# Single substitutions in a nanobody against an alphaproteobacterial thioesterase domain-containing protein

The target is a thioesterase domain-containing protein from Alphaproteobacteria; the sequence used may be one domain of it.

Target sequence: MRRGEVCLSAPLRPETSQQQGFGHAALAFGLGDSAAGYAALTVMPEGREVVTSEMKIHLLAPARGLRLIARGRVVKPGRRLVIVSADVFAEEDGAETHIALLTGTMVPV

Starting nanobody, with residues numbered sequentially along the chain as shown: QVQLQESGGGLVQPGGSLRLSCAASGTTLSLSTNGWYRQAPGKERELVASIKPDGFPIYAESVEGRFTISRDNVKNTLYLQMNSLKPEDTAMYYCRDRRTRSWGQGTQVTVSS

Folding the sequences together gives this model.
Amino acid sequence: MRRGEVCLSAPLRPETSQQQGFGHAALAFGLGDSAAGYAALTVMPEGREVVTSEMKIHLLAPARGLRLIARGRVVKPGRRLVIVSADVFAEEDGAETHIALLTGTMVPV
Amino acid sequence: QVQLQESGGGLVQPGGSLRLSCAASGTTLSLSTNGWYRQAPGKERELVASIKPDGFPIYAESVEGRFTISRDNVKNTLYLQMNSLKPEDTAMYYCRDRRTRSWGQGTQVTVSS
């Protein structure tokens, strides 16, 4: 794991999971927000935590595949605010489709 | 007072499986995001898997498809099922409760022939 960068994944389940009512957009947001938040934590002293102040999602394509991958990164490691982004992909058999872009602000607490 | 107690580590051959447990007291795990982290010698502690209060799981890409995080809300216990273990999974594994910022003491996992 590199400072300011975190890569996470989660299974994409189109069947009747508890997330069916939110669709792929909610899953993409949750994974992307997590990746961005954990990326922010890597540039902070150990023991600190962050909360999301704002997070915007741009949905780019439908999610098709077996899993989602989110690559989160720190854009600006400010002392009071950490600006972050995440790119979310749907993956199947090694092929990735860019399905969402997230940008946001994490607040150290 | 919050206590997190990891167990289930040990020595296993490559390709083997282990199930880690983290029993919690003094906090309710289902009210927080909980996670497993690991630290190999000479490396920084890294996230392995995380689970949100609603049960949404996430994984480090390096363990995807091999590890499964779960939580038993009745037993107040967090689990990590580790399959297809590789030598690079060798590390001390720690449980964390993010709401209380609590860590367990760790359980050693060693993957070696």
């Amino acid at each position: 794991m590199r400072r300011g960068e975190v890569c996470l994944s989660a299974p994409l389940r189109p069947e009747t999971s508890q997330q069916q009512g939110f669709g792929h957009a909610a899953l993409a947001f949750g994974l992307g927000d997590s990746a961005a938040g954990y990326a922010a934590l890597t540039v902070m002293p150990e023991g600190r935590e962050v909360v999301t102040s704002e997070m915007k999602i741009h949905l780019l394509a439908p999610a098709r595949g077996l899993r989602l991958i989110a690559r989160g990164r720190v854009v600006k490691p400010g002392r009071r605010l950490v600006i972050v982004s995440a790119d979310v992909f749907a993956e199947e058999d090694g092929a990735e489709t860019h399905i969402a872009l997230l940008t946001g602000t994490m607040v150290p607490v | 007072q919050v206590q997190l107690q990891e167990s289930g580590g040990g020595l296993v051959q490559p390709g083997g499986s282990l199930r880690l447990s983290c029993a919690a007291s003094g906090t309710t795990l289902s009210l927080s995001t909980n996670g497993w982290y690991r630290q190999a010698p000479g490396k920084e502690r890294e996230l392995v898997a995380s689970i949100k209060p609603d049960g949404f799981p996430i994984y480090a890409e390096s363990v995807e498809g091999r590890f499964t995080i779960s939580r038993d809300n009745v037993k107040n216990t967090l689990y990590l099922q580790m399959n297809s273990l590789k030598p690079e999974d060798t590390a001390m594994y720690y449980c964390r409760d993010r709401r209380t910022r609590s860590w367990g003491q760790g359980t050693q996992v060693t993957v070696s022939s």

The structures and every change in binding described here were computed; none was measured in an experiment.

## Arg96→Tyr

The first design replaced Arg96, in the nanobody's CDR3 loop, with tyrosine. It outperformed the starting nanobody in silico and became the baseline.

Arg96 had formed a salt bridge with the target's Glu49. In the model, Tyr96 hydrogen-bonded to that same glutamate and packed against it. Nearby, the binder's Arg98 gained a hydrogen bond to the backbone of target Val50 but no longer packed on target Tyr38. A plausible reason for the gain is that tyrosine offers both a polar group and a broad aromatic surface to Glu49, although the shift at Arg98 may also have contributed.

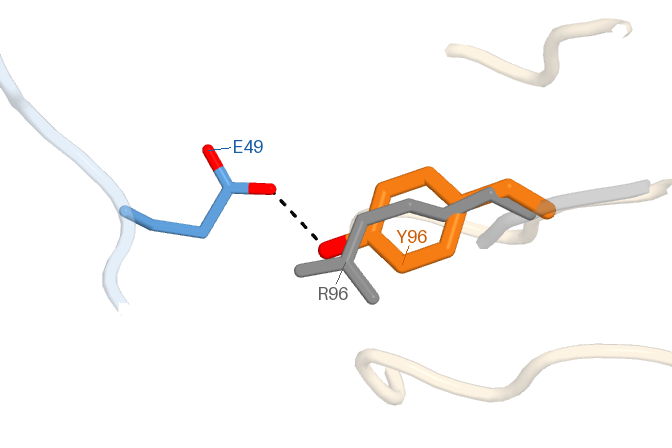
Close-up of Arg96→Tyr, with the old side chain in gray, the new one in orange and target residue Glu49 in blue. In every panel, a dashed line is a polar contact in that particular model; the text follows the consensus of the predictions, so the two can differ.

## Gly55→Ser

In CDR2, Gly55 was replaced with serine. The design was predicted to bind about as well as the baseline, which was left unchanged.

Gly55 had no steady contact with the target, and Ser55 made none either. The substitution added a small polar side chain at a position that does not reach the target in the model, which probably explains why so little changed.

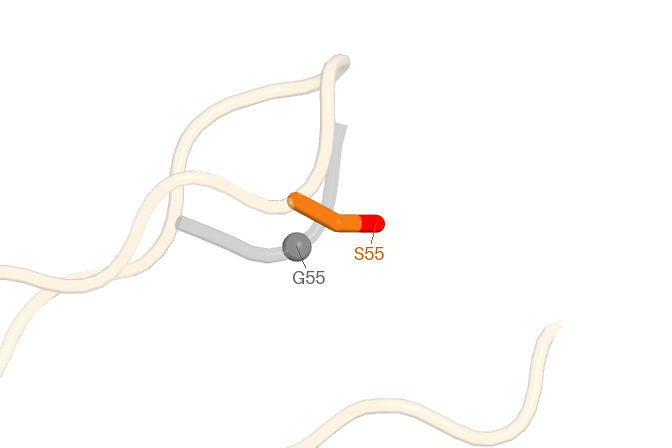
Close-up of Gly55→Ser, where no target residue is close enough to be drawn.

## Arg98→Gly

This design replaced Arg98, in CDR3, with glycine. It underperformed the baseline by a wide margin in silico and was not carried forward.

In the baseline, Arg98 packed on target Glu49, formed a salt bridge with it and hydrogen-bonded to the backbone of target Val50. Gly98 kept no steady contact with the target. Losses also appeared elsewhere on the binder: the salt bridge from Glu44 to target Arg3, the hydrogen bond from Ser50 to target Tyr38, and the one from Arg101 to the backbone of target Val109. Glycine has no side chain with which to replace what arginine supplied, and this is the likely root of the decline.

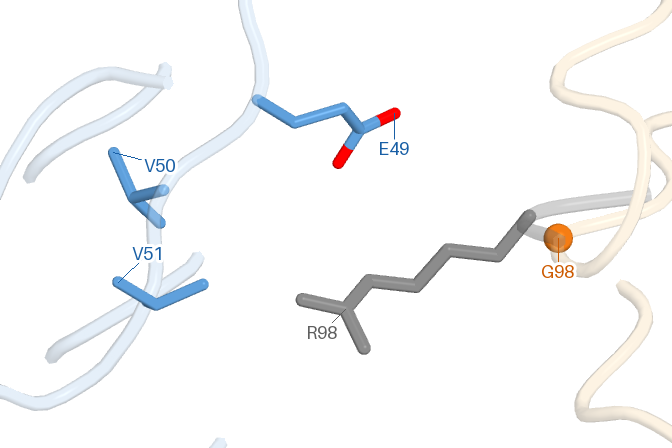
Close-up of Arg98→Gly, with target residues Glu49, Val50 and Val51.

## Arg98→Trp

At the same CDR3 position, arginine was replaced with tryptophan. The design was predicted to bind far worse than the baseline, so Arg98 was retained.

The substitution removed the positive charge that had paired with target Glu49 and put a large aromatic group in its place. The model did not settle on a reliable placement for this variant, so its new contacts cannot be read. The loss of charge beside an acidic residue is a reasonable partial explanation, but no more than that.

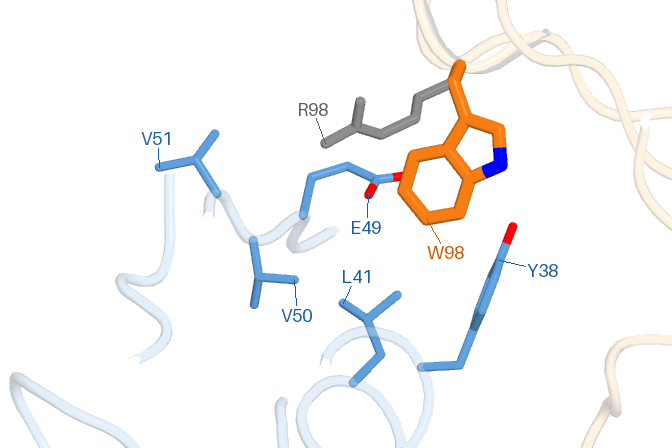
Close-up of Arg98→Trp, with the variant laid onto the earlier design's pose and target residues Tyr38, Leu41, Glu49, Val50 and Val51.

## Ile58→Asn

Ile58, in CDR2, was replaced with asparagine. In silico the design fell far short of the baseline, which stayed as it was.

Ile58 had packed against target Leu31, a contact between two greasy side chains. Asparagine is polar and poorly suited to such a surface, which may account for much of the loss. The variant's own placement was too uncertain to show what Asn58 would touch instead.

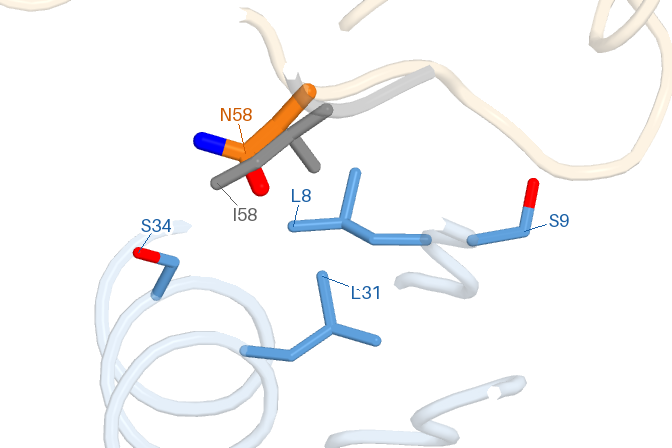
Close-up of Ile58→Asn, with target residues Leu8, Ser9, Leu31 and Ser34.

## Arg101→Pro

Near the end of CDR3, Arg101 was replaced with proline. This design was predicted to bind much worse than the baseline and was set aside.

Arg101 had packed on target Glu49, and its side chain had hydrogen-bonded to the backbone of target Val109. Proline's short, nonpolar side chain cannot make that hydrogen bond, a likely contributor to the drop. As the predicted pose was unreliable, any further effect on the loop remains unknown.

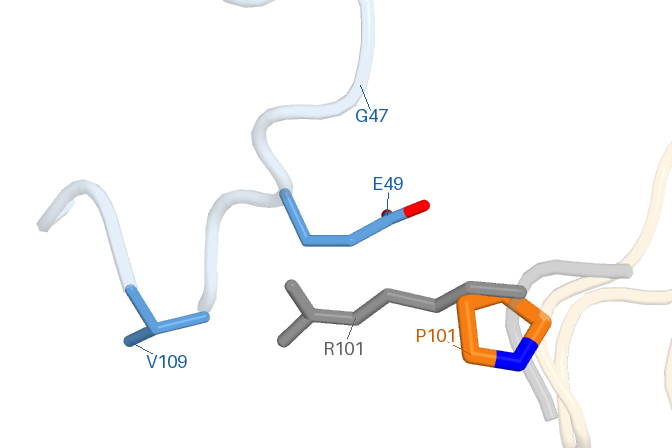
Close-up of Arg101→Pro, with target residues Gly47, Glu49 and Val109.

## Tyr59→His

Tyr59, in CDR2, was replaced with histidine. The design outperformed the baseline in silico and took its place, so His59 was carried forward together with Tyr96.

Residue 59 met the target through its backbone, which hydrogen-bonded to the backbone of target Ser9 both before and after the substitution. The differences lay elsewhere. The binder's Glu61 exchanged a salt bridge with target Arg71 for one with target Arg67 and began to pack on target Ser9. Arg101 gained a hydrogen bond to the backbone of target Gly47, while Phe56 lost its packing on target Ala10. These changes accompany the improvement, but the contacts do not show how the histidine side chain would cause it.

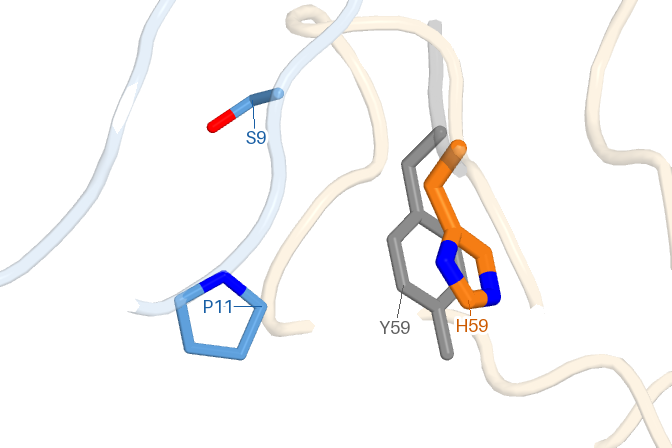
Close-up of Tyr59→His, with target residues Ser9 and Pro11.

## Arg98→Asn

Arg98 was next replaced with asparagine. The predicted result was far worse than the baseline, and the arginine stayed.

Asparagine is polar but shorter and uncharged, so it could not preserve the salt bridge with target Glu49. That probably matters here, though no dependable pose was available to show which contacts, if any, Asn98 would form.

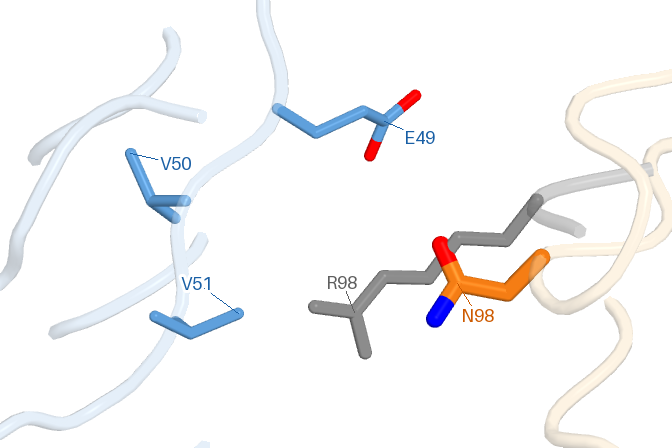
Close-up of Arg98→Asn, with target residues Glu49, Val50 and Val51.

## Arg98→Glu

Here Arg98 was replaced with glutamate, reversing its charge. The design was predicted to bind worse than the baseline and was not adopted.

Glu98 still packed on target Glu49, but the salt bridge had become a meeting of two like charges, and the hydrogen bond to the backbone of target Val50 was gone. Repulsion between the two acids is a likely part of the penalty. Even so, the predicted loss was smaller than with glycine, tryptophan or asparagine, so charge alone does not rank these variants.

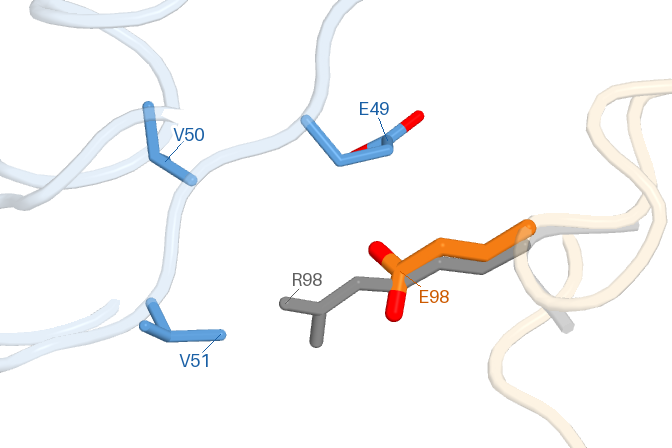
Close-up of Arg98→Glu, with target residues Glu49, Val50 and Val51.

## Pro57→Ala

Pro57, in CDR2, was replaced with alanine. The design outperformed the baseline in silico and replaced it, adding Ala57 to Tyr96 and His59.

Neither proline nor alanine made steady contact with the target at this position. Elsewhere on the binder, Phe56 gained packing on target Gly30, and Glu64 gained packing on target Ala10. The benefit may therefore be indirect, through small adjustments in neighboring residues, but the contacts do not establish this.

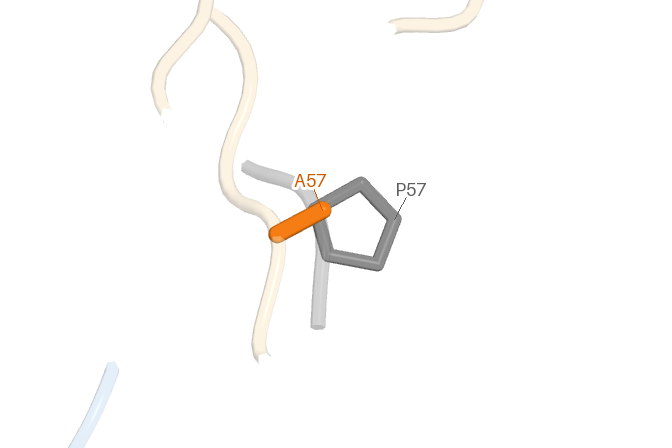
Close-up of Pro57→Ala, where no target residue is close enough to be drawn.

## Arg98→Leu

Arg98 was replaced with leucine. This design underperformed the baseline heavily in silico, and the substitution was dropped.

Leu98 still packed on target Glu49, but it lost both the salt bridge to that residue and the hydrogen bond to the backbone of target Val50. A nonpolar side chain can fill space beside an acid but cannot answer its charge, which probably explains much of the loss.

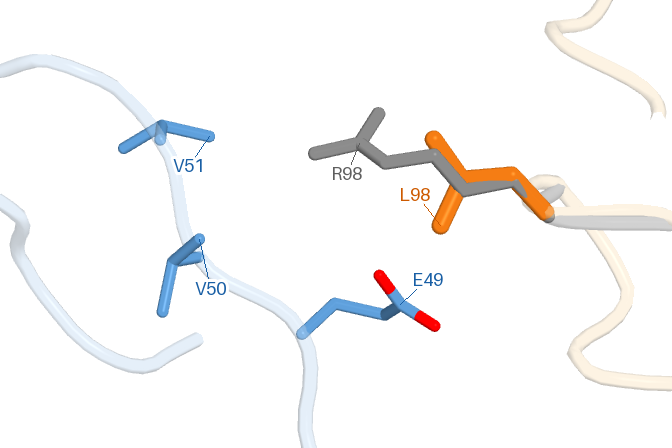
Close-up of Arg98→Leu, with target residues Glu49, Val50 and Val51.

## Ile58→Lys

In CDR2, Ile58 was replaced with lysine. The design was predicted to bind far worse than the baseline, which kept its isoleucine.

By this stage Ile58 packed on target Leu8, Leu31 and Tyr38. Lysine brings a positive charge to this largely nonpolar patch, an unfavorable match that likely contributed to the result, as asparagine's polarity may have done earlier. The variant's pose was not reliable enough to identify replacement contacts.

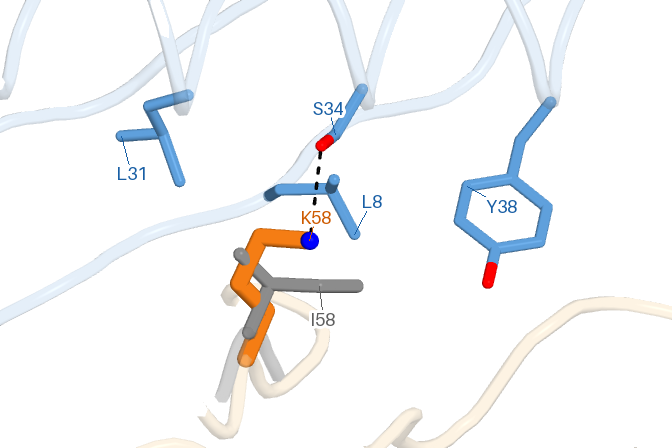
Close-up of Ile58→Lys, with target residues Leu8, Leu31, Ser34 and Tyr38.

## Arg98→Lys

Arg98 was replaced with lysine, which keeps the positive charge. The design performed on a par with the baseline in silico, and Arg98 was retained.

Lys98 packed on target Glu49, but the model showed neither the salt bridge nor the hydrogen bond to the backbone of target Val50. Leucine had kept the same packing and fared far worse. The comparison suggests that a positive charge near Glu49 has value even without a defined salt bridge.

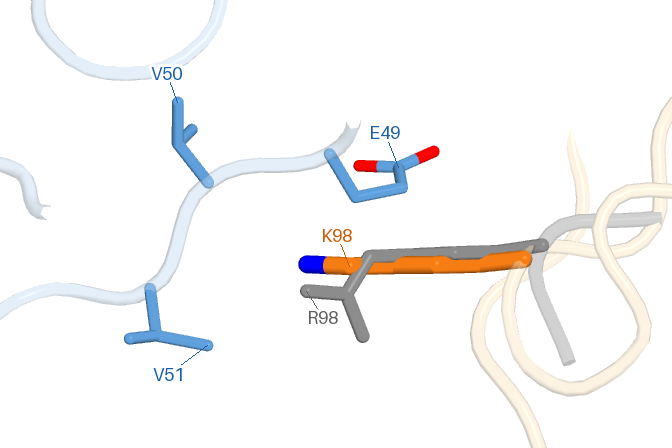
Close-up of Arg98→Lys, with target residues Glu49, Val50 and Val51.

## Tyr96→Phe

Tyr96, in CDR3, was replaced with phenylalanine, which removes only the hydroxyl group. The design was predicted to bind worse than the baseline, so tyrosine stayed.

The hydrogen bond to target Glu49 disappeared, and Phe96 made only slight contact with that residue. The binder's Arg101 also lost its hydrogen bond to the backbone of target Val109. The aromatic ring alone was evidently not enough in the model; the missing polar group is the likeliest reason.

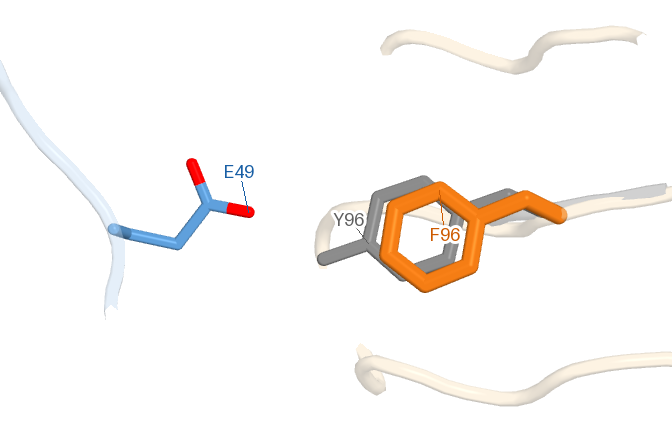
Close-up of Tyr96→Phe, with target residue Glu49.

## Arg101→Tyr

Arg101, in CDR3, was replaced with tyrosine. In silico this was a large step down from the baseline, and the arginine was kept.

Tyr101 still packed on target Glu49 but lost the hydrogen bonds that the arginine side chain had made to the backbones of target Gly47 and Val109. Packing alone did not compensate. The loss of those polar contacts, along with the positive charge, probably underlies the decline.

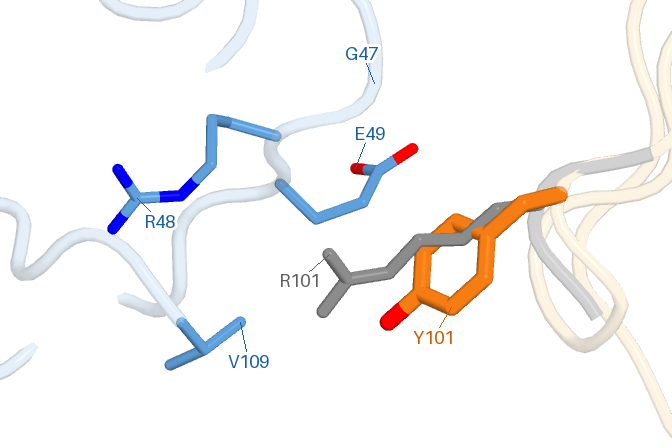
Close-up of Arg101→Tyr, with target residues Gly47, Arg48, Glu49 and Val109.

## Arg98→Tyr

Arg98 was replaced with tyrosine. The design was predicted to bind worse than the baseline and was not carried forward.

Tyr98 kept the packing on target Glu49 and the hydrogen bond to the backbone of target Val50. What it lacked was the salt bridge with Glu49, so the missing positive charge is the most likely cause of the loss.

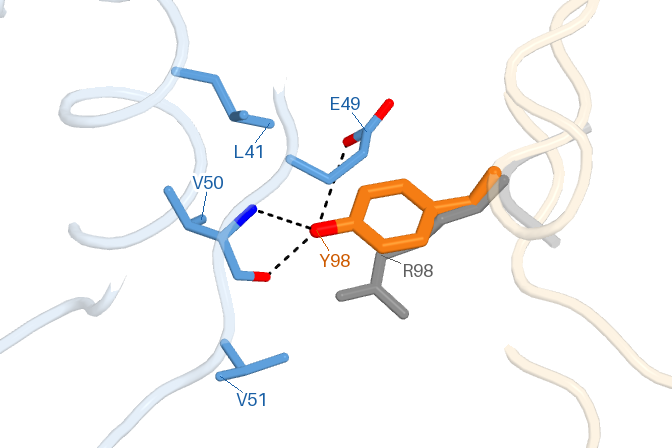
Close-up of Arg98→Tyr, with target residues Leu41, Glu49, Val50 and Val51.

## The resulting nanobody

The best design overall carries Arg96→Tyr, Tyr59→His and Pro57→Ala, and is predicted to bind far better than the starting nanobody: QVQLQESGGGLVQPGGSLRLSCAASGTTLSLSTNGWYRQAPGKERELVASIKPDGFAIHAESVEGRFTISRDNVKNTLYLQMNSLKPEDTAMYYCYDRRTRSWGQGTQVTVSS

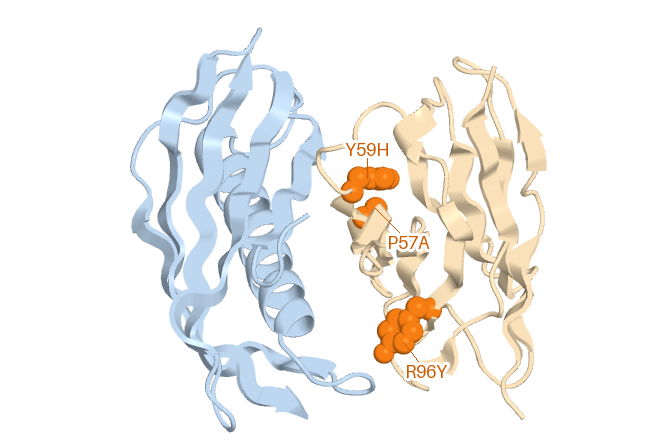
The whole final complex, with the target in pale blue, the binder in pale orange and the side chains that differ from the start as orange spheres.

## What this target favors in a binder

The predictions favor a CDR3 that answers the target's acidic Glu49 and the exposed backbone around it. Position 98 calls for a positive charge: arginine and lysine were predicted to be about equal, while every uncharged or acidic replacement did worse. The charge rule is incomplete, since glutamate was penalized less than leucine. Position 101 favors arginine, whose side chain reaches the backbones of Gly47 and Val109; proline and tyrosine were both poor substitutes. At position 96, tyrosine was preferred to both arginine and phenylalanine, which points to an aromatic ring that also carries a polar group.

In CDR2, position 58 should remain nonpolar, as isoleucine is, to suit target Leu8, Leu31 and Tyr38. Polar asparagine and charged lysine are both to be avoided there. Histidine at 59 and alanine at 57 were favored, but for reasons the contacts leave open, and serine at 55 made little difference.

The binder's Glu61 and Glu64 also form modelled salt bridges with target Arg67. Neither was varied, so keeping them is a sensible precaution rather than a tested lesson.